An asparagine sits at the end of a helix in our target, a winged helix DNA-binding domain-containing protein from Betaproteobacteria. Both chains of the starting antibody Fv, heavy (HC) and light (LC), reach for it.

Target sequence: MQKNIKLSKNKENSHEIYLRFVNLISALQTSTPIHTLDAIEKELINHIEIQTRNGEQLLVTQLLELNQIASPATLHQRLTRLKTMGLISFKVGTDGRKKFVTTTQKTKRYFTALGKCMMKAVYSAATTKA

Starting antibody: VH: EVQLVESGGGLVQPKGSLKLSCAASGFTFSDYLMNWVRQAPGKGLEWVARIQKKEYDYVTYYADSVKDRFTISRDDSQSMLYLQMNNLKTEDTAMYYCVRTYEDYWGQGTSVTVSS VL: DIQMTQSPASLSASVGETVTITCRASGNILLRVAWFQQKQGKSPQLLVYNARALKDGVPSRFSGSGSGTQYSLKINSLQPEDFGSYYCQHKDISSVTFGGGTKLEIK

The predicted pose of the binder on its target:
């Protein structure tokens, strides 16, 4: 974390921080496959990464139950797209019958880049005040 | 079979310290995120702390009620989970459970009583 | 942090009845809910995970439902062994939250 970019947090206009983040994300998306993800694909990849970090092992069939995101058919189509893009992979369980979903290094690098954009959006304004 | 055996509980005075241990067996301990959960007598379940796998740099998280007083740690080579409890308060009196994330196996618990 | 409001706090029912326990989350949690049973003097046991999936070995008279912010555990045709306490749980990256619990007693 850079000391020189530390932002005053007391009265910072939070929608200015958000708009700065939106611009940083837009620049990031020109260089990654995530630029092509639709809203459903983004929600799926976020859910998979969150649950993986929470220590869950996710079955493909369990992901198809996320009907607040989309229908099972749409979810299946979107999971297939994410796999084709190399963002998720399927792993067969030790019993040979269950099919688990994990994110790949490509997805992990994307989430790291998003985190860096968030830090830049929060801290970059400190250098422009003087 | 998956087993989690907690130990190290007991009677301690307020502002005292105590270290809980959990011995794990029957699974590859290093593959799992681990938690401590407590239950005060006659009360509900309250999450205390969690510790990530090595893959996620052993990142730790704490409930607000214990933050800066309790420290969760693990020793993957010995398959042990720990909870160091400092500056204990009477409201920390509870049964403390070691919990493996995924399929959510629980130990039998170890009792901590903080009383003068 | 997400808050989990569980109701009712206690419930009396007879063997053979059907009961429903609910949890309301303070925000959308996308089925990231588990249900636990705790019998007197015992450690909690997982019943339902991912809101709707039964853990292997759990009787089919248990079922989970819900979406968004509201989730339920239903127990059909109560058996004597079903009396005890029930807890919902939500896991986030940085925290774990239990509902306040429901004590299910024989009428």
């Amino acid at each position: 974390m850079q000391k020189n970019i530390k932002l005053s947090k007391n009265k910072e206009n939070s929608h200015e921080i958000y708009l700065r983040f939106v611009n940083l994300i837009s620049a990031l998306q020109t260089s990654t496959p995530i630029h092509t993800l639709d809203a459903i694909e983004k929600e799926l990849i976020n859910h998979i990464e969150i649950q993986t970090r929470n220590g869950e092992q996710l079955l493909v069939t369990q992901l198809l139950e996320l009907n607040q995101i989309a229908s099972p058919a749409t979810l299946h189509q979107r999971l297939t797209r994410l796999k084709t893009m190399g963002l998720i992979s399927f792993k067969v369980g030790t019993d040979g019958r269950k099919k688990f979903v994990t994110t790949t290094q490509k997805t992990k690098r994307y989430f790291t880049a998003l985190g860096k954009c968030m830090m830049k959006a929060v801290y970059s304004a400190a250098t422009t005040k003087a | 079979e998956v087993q989690l055996v907690e130990s190290g509980g007991g009677l301690v005075q307020p502002k005292g310290s105590l270290k809980l241990s959990c011995a794990a067996s029957g699974f590859t301990f290093s593959d799992y995120l681990m938690n401590w959960v407590r239950q005060a007598p006659g009360k509900g379940l309250e999450w205390v702390a969690r510790i990530q796998k090595k893959e996620y740099d052993y990142v730790t998280y704490y409930a607000d009620s214990v933050k800066d007083r309790f420290t969760i740690s693990r020793d993957d080579s010995q398959s042990m989970l720990y909870l160091q409890m400092n500056n204990l308060k009477t409201e920390d009196t509870a049964m403390y459970y070691c919990v493996r994330t995924y399929e959510d196996y629980w130990g039998q618990g170890t009792s901590v009583t903080v009383s003068s | 942090d997400i808050q989990m409001t569980q109701s009712p706090a206690s419930l009396s029912a007879s063997v053979g009845e059907t009961v429903t326990i609910t949890c309301r989350a303070s925000g959308n949690i996308l089925l990231r809910v588990a249900w636990f049973q705790q019998k007197q003097g015992k450690s909690p046991q997982l019943l339902v995970y991912n809101a709707r999936a039964l853990k292997d070995g759990v009787p089919s008279r248990f079922s989970g439902s819900g979406s968004g912010t509201q989730y339920s555990l239903k127990i059909n045709s109560l058996q004597p062994e079903d009396f005890g306490s029930y807890y919902c749980q939500h896991k986030d990256i940085s925290s774990v939250t239990f509902g306040g619990g429901t004590k299910l007693e024989i009428k």

That asparagine is N54, and it hydrogen-bonds to HC R50 and the backbone of LC K91. Antibody residues always carry HC or LC, while unprefixed residues belong to the target. Numbering runs sequentially along each chain, not by an antibody scheme. The structures are computed, so every effect on binding is a prediction too.

What happens with HC R50K, HC E55Q and HC Y56R?

Result: The modelled interaction gets weaker, and the starting design remains the current lead. The shorter HC K50 loses the hydrogen bond to N54, which also loses its packing against HC L33. HC R56 gains a salt bridge to E49 but puts positive charge beside R53. Either the looser hold or the repulsion could be responsible.

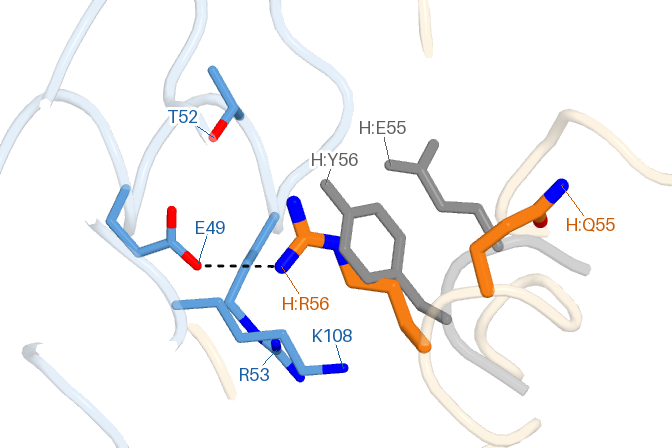
HC Y56R and HC E55Q, with old side chains gray, new ones orange, and target E49, T52, R53 and K108 blue. Only one of the repeated predictions is pictured each time, with dashes for its possible hydrogen bonds; a bond that most other predictions lack is treated as absent in the text.

How about HC L33Y, LC L31V and LC D92S?

Result: This mutant is far weaker in the model and is dropped. The original leucines lay against N54 (HC L33) and against E65 and L66 (LC L31), while LC D92 only grazed N54. Resizing them may spoil the fit, but the mutant cannot be placed reliably enough to tell.

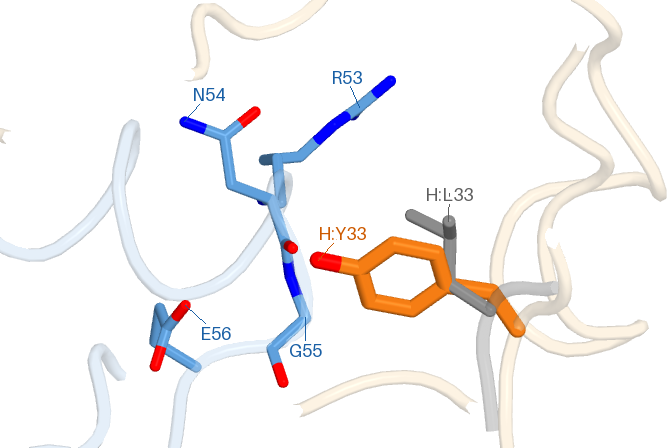
HC L33Y overlaid on the earlier pose, beside R53, N54, G55 and E56.

What do HC Y102R and LC D92N do?

Result: The modelled interaction gets stronger, making this the current lead. HC Y102 rested on E56 and Q57, and the arginine keeps the contact with acidic E56. LC N92 still just brushes N54, while LC K91 adds a hydrogen bond to the N54 backbone. Both mutations make the antibody more positive, which plausibly suits E56, although acidic HC E103 now sits close by too.

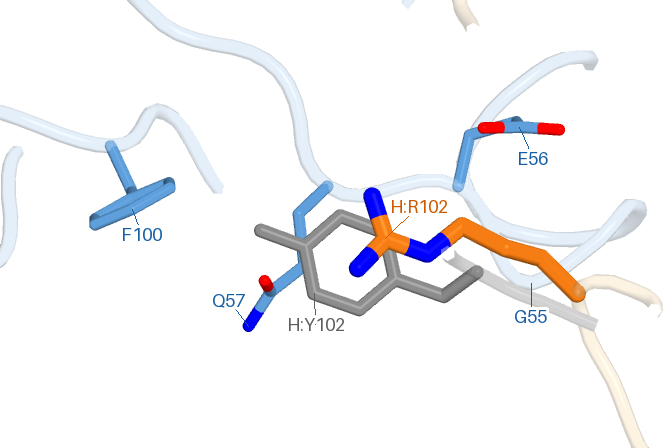
HC Y102R with G55, E56, Q57 and F100.

What if LC R52K accompanies the reversal LC N92D?

Result: Predicted strength is about the same, so the current lead stays. Lysine preserves the arginine's packing and salt bridge with E65, and LC position 92 hardly meets N54 in either form. This hints that HC Y102R mattered more in the previous mutant.

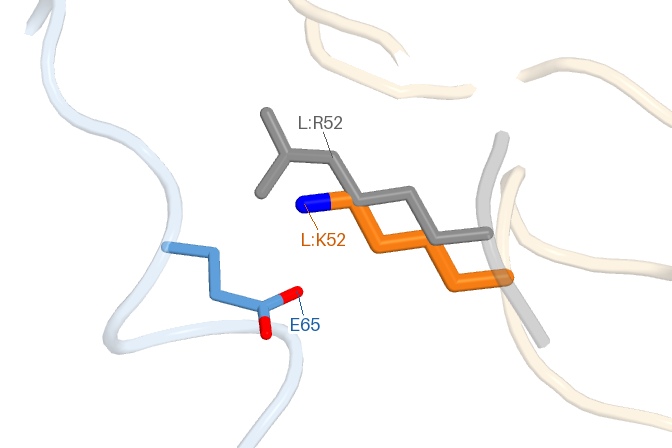
LC R52K next to E65.

How do HC R102L, LC R32S and LC R52K fare?

Result: They weaken the modelled interaction and are not kept. LC R32 hydrogen-bonded to H47 and stretched across H47, I50 and Q51, whereas little serine offers only a hydrogen bond to Q51. LC N50 also loses its own bond to Q51. HC L102 still meets E56 and LC K52 still pairs with E65, so lost helix coverage is a plausible cause, as is the charge removed near E56.

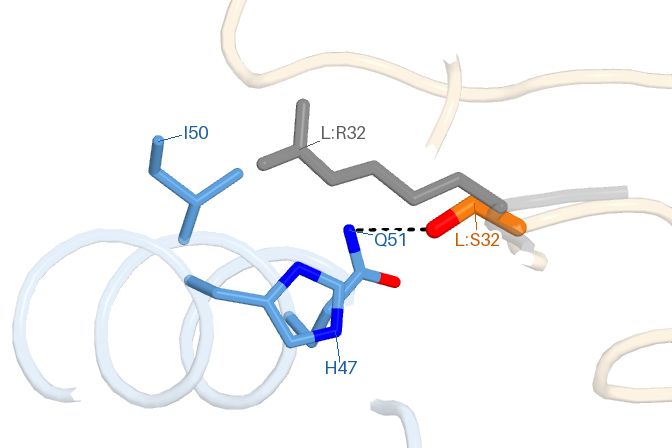
LC R32S facing H47, I50 and Q51.

What comes of HC Q52K with LC R32I?

Result: The modelled interaction becomes much weaker, and the current lead stands. HC Q52 had hydrogen-bonded to the R53 backbone, and branched isoleucine cannot reproduce the bond from LC R32 to H47. Without a trustworthy structure, the blame cannot be divided.

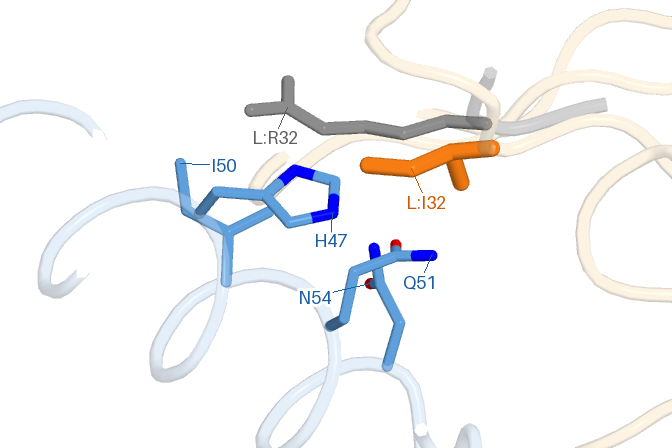
LC R32I superimposed on the earlier pose, near H47, I50, Q51 and N54.

And LC R32W with LC R52K?

Result: The predicted interaction is weaker, so neither is retained. Tryptophan keeps a hydrogen bond to H47 and reaches L58, but gives up I50. LC N50 loses its bond to Q51, and LC L30 shifts from I69 to H47. LC K52 holds E65, and a salt bridge appears between LC D56 and K98. The bulky ring may unsettle its neighbors more than the new contacts repay.

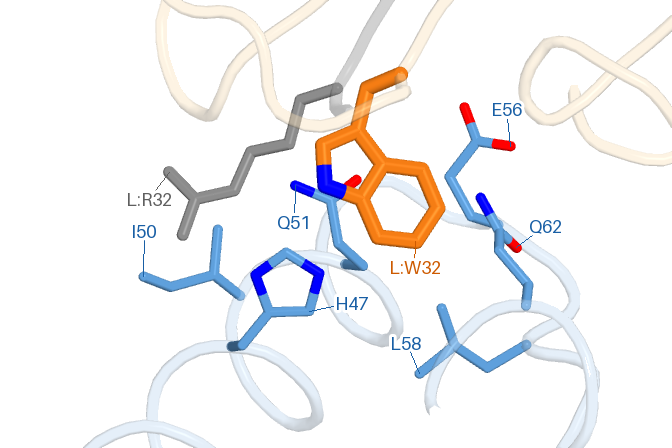
LC R32W among H47, I50, Q51, E56, L58 and Q62.

Where do HC E55I, HC Y56K and LC L31Y take us?

Result: Modelled binding weakens sharply, and the mutant is discarded. In the current lead, HC E55 forms a salt bridge with K108, HC Y56 leans on R53, and LC L31 covers E65 and L66. Removing an acid and adding a base near positive residues looks unfavorable, though the new arrangement is too uncertain to confirm that.

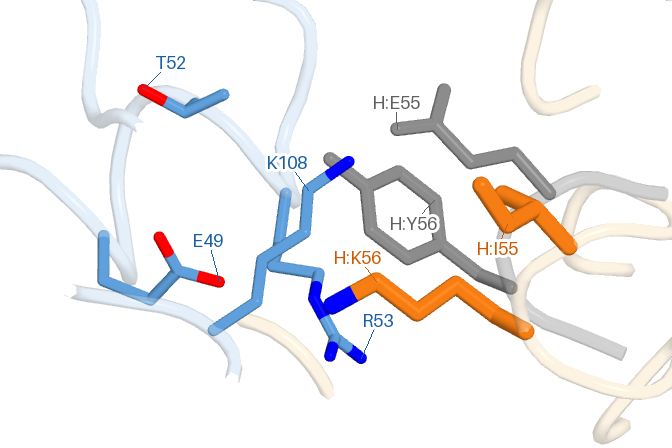
HC Y56K and HC E55I laid over the earlier pose, with E49, T52, R53 and K108.

What about HC Y56D, LC N50Y and LC I93F?

Result: Together they strengthen the modelled interaction, and all three enter the current lead. LC N50 hydrogen-bonded to Q51 and Q62. Tyrosine instead bonds to H47 and lies against H47, L58 and Q62, a partly greasy, partly polar patch that seems suited to a ring with a hydroxyl. LC F93 maintains contact with R53. HC D56 scarcely reaches R53, although its charge is complementary.

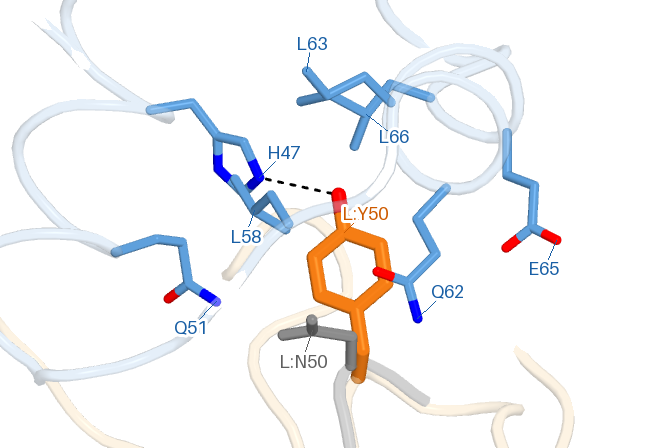
LC N50Y amid H47, Q51, L58, Q62 and nearby target residues.

What follows from LC R52N, LC A53T and LC F93N?

Result: A far weaker modelled interaction leaves the current lead in place. At LC position 52, the salt bridge to E65 becomes a hydrogen bond, and LC N93 loses the ring's packing against R53. New hydrogen bonds from LC T53 to Q62 and LC R32 to Q51 apparently cannot compensate.

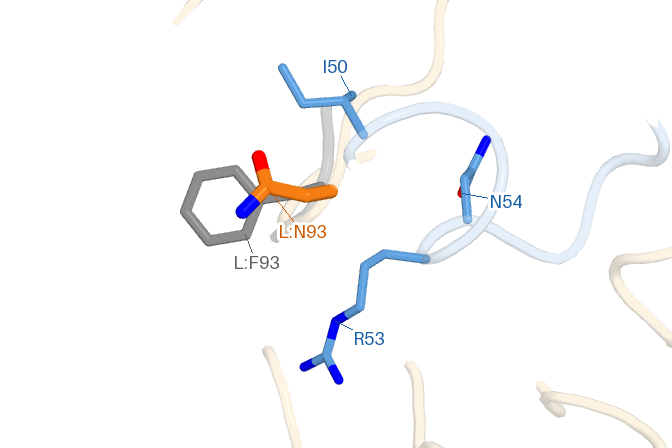
LC F93N beside I50, R53 and N54.

How does the model respond to LC L30Q and LC R32K?

Result: The predicted interaction gets much weaker, and both are rejected. LC L30 had provided a hydrophobic contact with I69. Lysine keeps the charge of LC R32 but lacks its flat guanidinium group, which may matter against H47. No dependable pose emerges to test the idea.

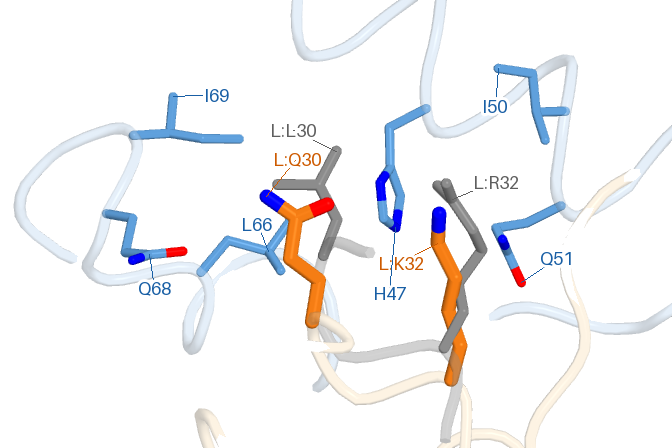
LC R32K and LC L30Q with H47, I50, Q51, L66, Q68 and I69.

What is the effect of HC D57N and LC A53T?

Result: The modelled interaction is essentially unchanged, as is the current lead. HC position 57 has no lasting target contact either way. LC T53 hydrogen-bonds to Q62, which alanine only skimmed, but the extra bond brings no evident benefit.

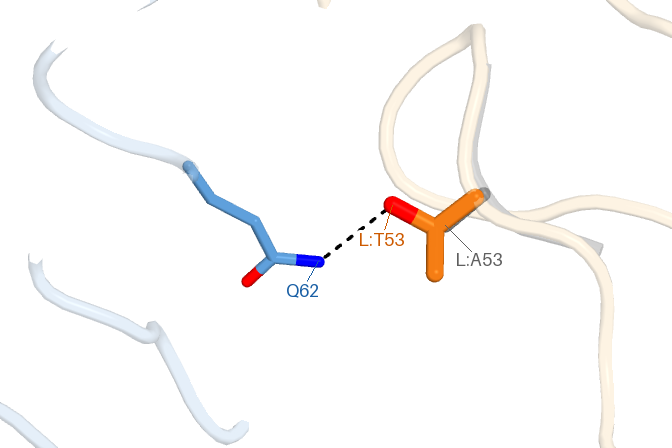
LC A53T next to Q62.

What happens when LC Y50N joins LC R52K and LC N92D?

Result: The interaction weakens in the model, so the current lead is kept. Asparagine bonds to Q51, Q62 and the Q57 backbone, but abandons H47 and L58. The other two mutations were neutral together earlier, which points toward the lost tyrosine. However, LC K52 also slips out of the E65 salt bridge here.

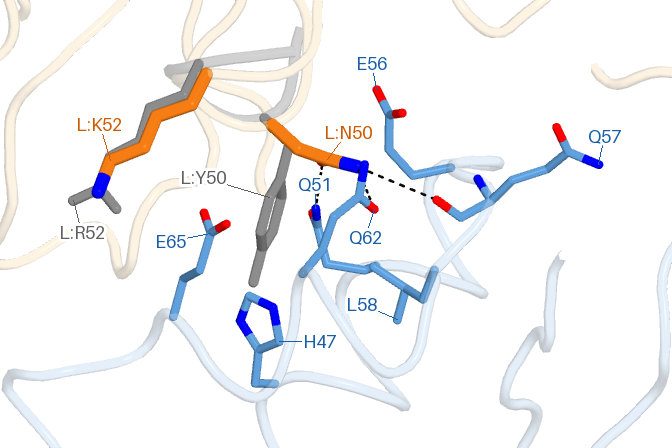
LC Y50N and LC R52K near target residues including H47, L58, Q62 and E65.

How do LC Y49M, LC Y50F and LC R52E play out?

Result: Predicted binding is far weaker, and none carries forward. LC Y49 made only glancing contact with Q62. Phenylalanine lacks the hydroxyl for bonding to H47, and glutamate puts an acid where arginine paired with E65. Repulsion is a reasonable guess, but the mutant's placement is unresolved.

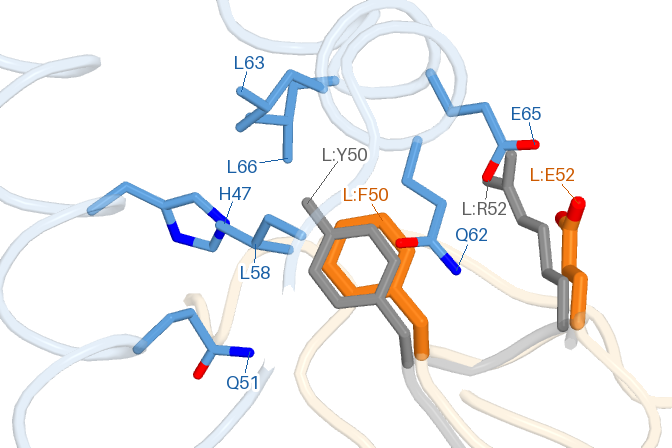
LC Y50F and LC R52E mapped onto the earlier pose, around H47, L58, Q62 and E65.

What do LC Y49T and LC F93N change?

Result: The modelled interaction holds roughly steady, and the current lead stays. LC T49 has no steady target contact, and LC N93 settles against I50 in place of R53. Since LC F93N and LC A53T have each now appeared in a neutral mutant, LC R52N becomes the main suspect in their earlier shared loss.

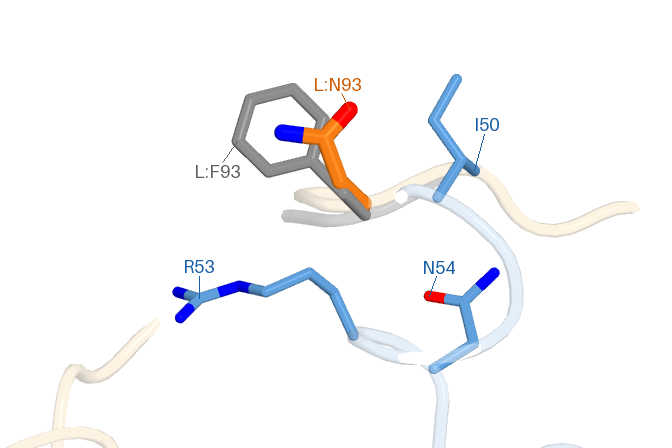
LC F93N shown with I50, R53 and N54.

The best design overall carries HC Y56D, HC Y102R, LC N50Y, LC D92N and LC I93F. Its modelled interaction is far stronger than the starting design's, with moderate confidence in the predicted interface.

Final antibody: VH: EVQLVESGGGLVQPKGSLKLSCAASGFTFSDYLMNWVRQAPGKGLEWVARIQKKEDDYVTYYADSVKDRFTISRDDSQSMLYLQMNNLKTEDTAMYYCVRTREDYWGQGTSVTVSS VL: DIQMTQSPASLSASVGETVTITCRASGNILLRVAWFQQKQGKSPQLLVYYARALKDGVPSRFSGSGSGTQYSLKINSLQPEDFGSYYCQHKNFSSVTFGGGTKLEIK

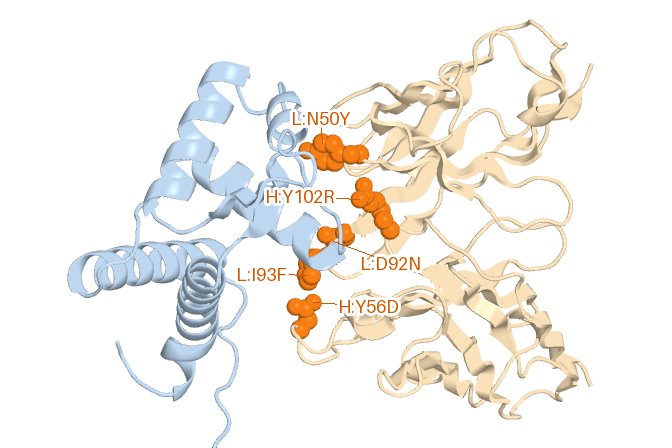
The final complex, with the target pale blue, the antibody pale orange and the mutated side chains as orange spheres.

For this target, the predictions favor arginine at LC 32 to span H47, I50 and Q51, and tyrosine at LC 50 to bond to H47 while covering L58 and Q62. They favor positive partners for the target's acids: LC R52 for E65, and HC R102 and LC K91 for E56, all salt-bridged in the final model. They also support keeping the hydrogen bonds from HC R50 to N54 and HC Q52 to the R53 backbone, along with the leucines at HC 33, LC 30 and LC 31. LC positions 92 and 93 appear more tolerant.

The models argue against replacing LC R32, removing the positive charge opposite E65, adding one beside R53, or trading packing for extra hydrogen bonds. Because every mutant combined mutations, each of these single-position preferences remains an inference.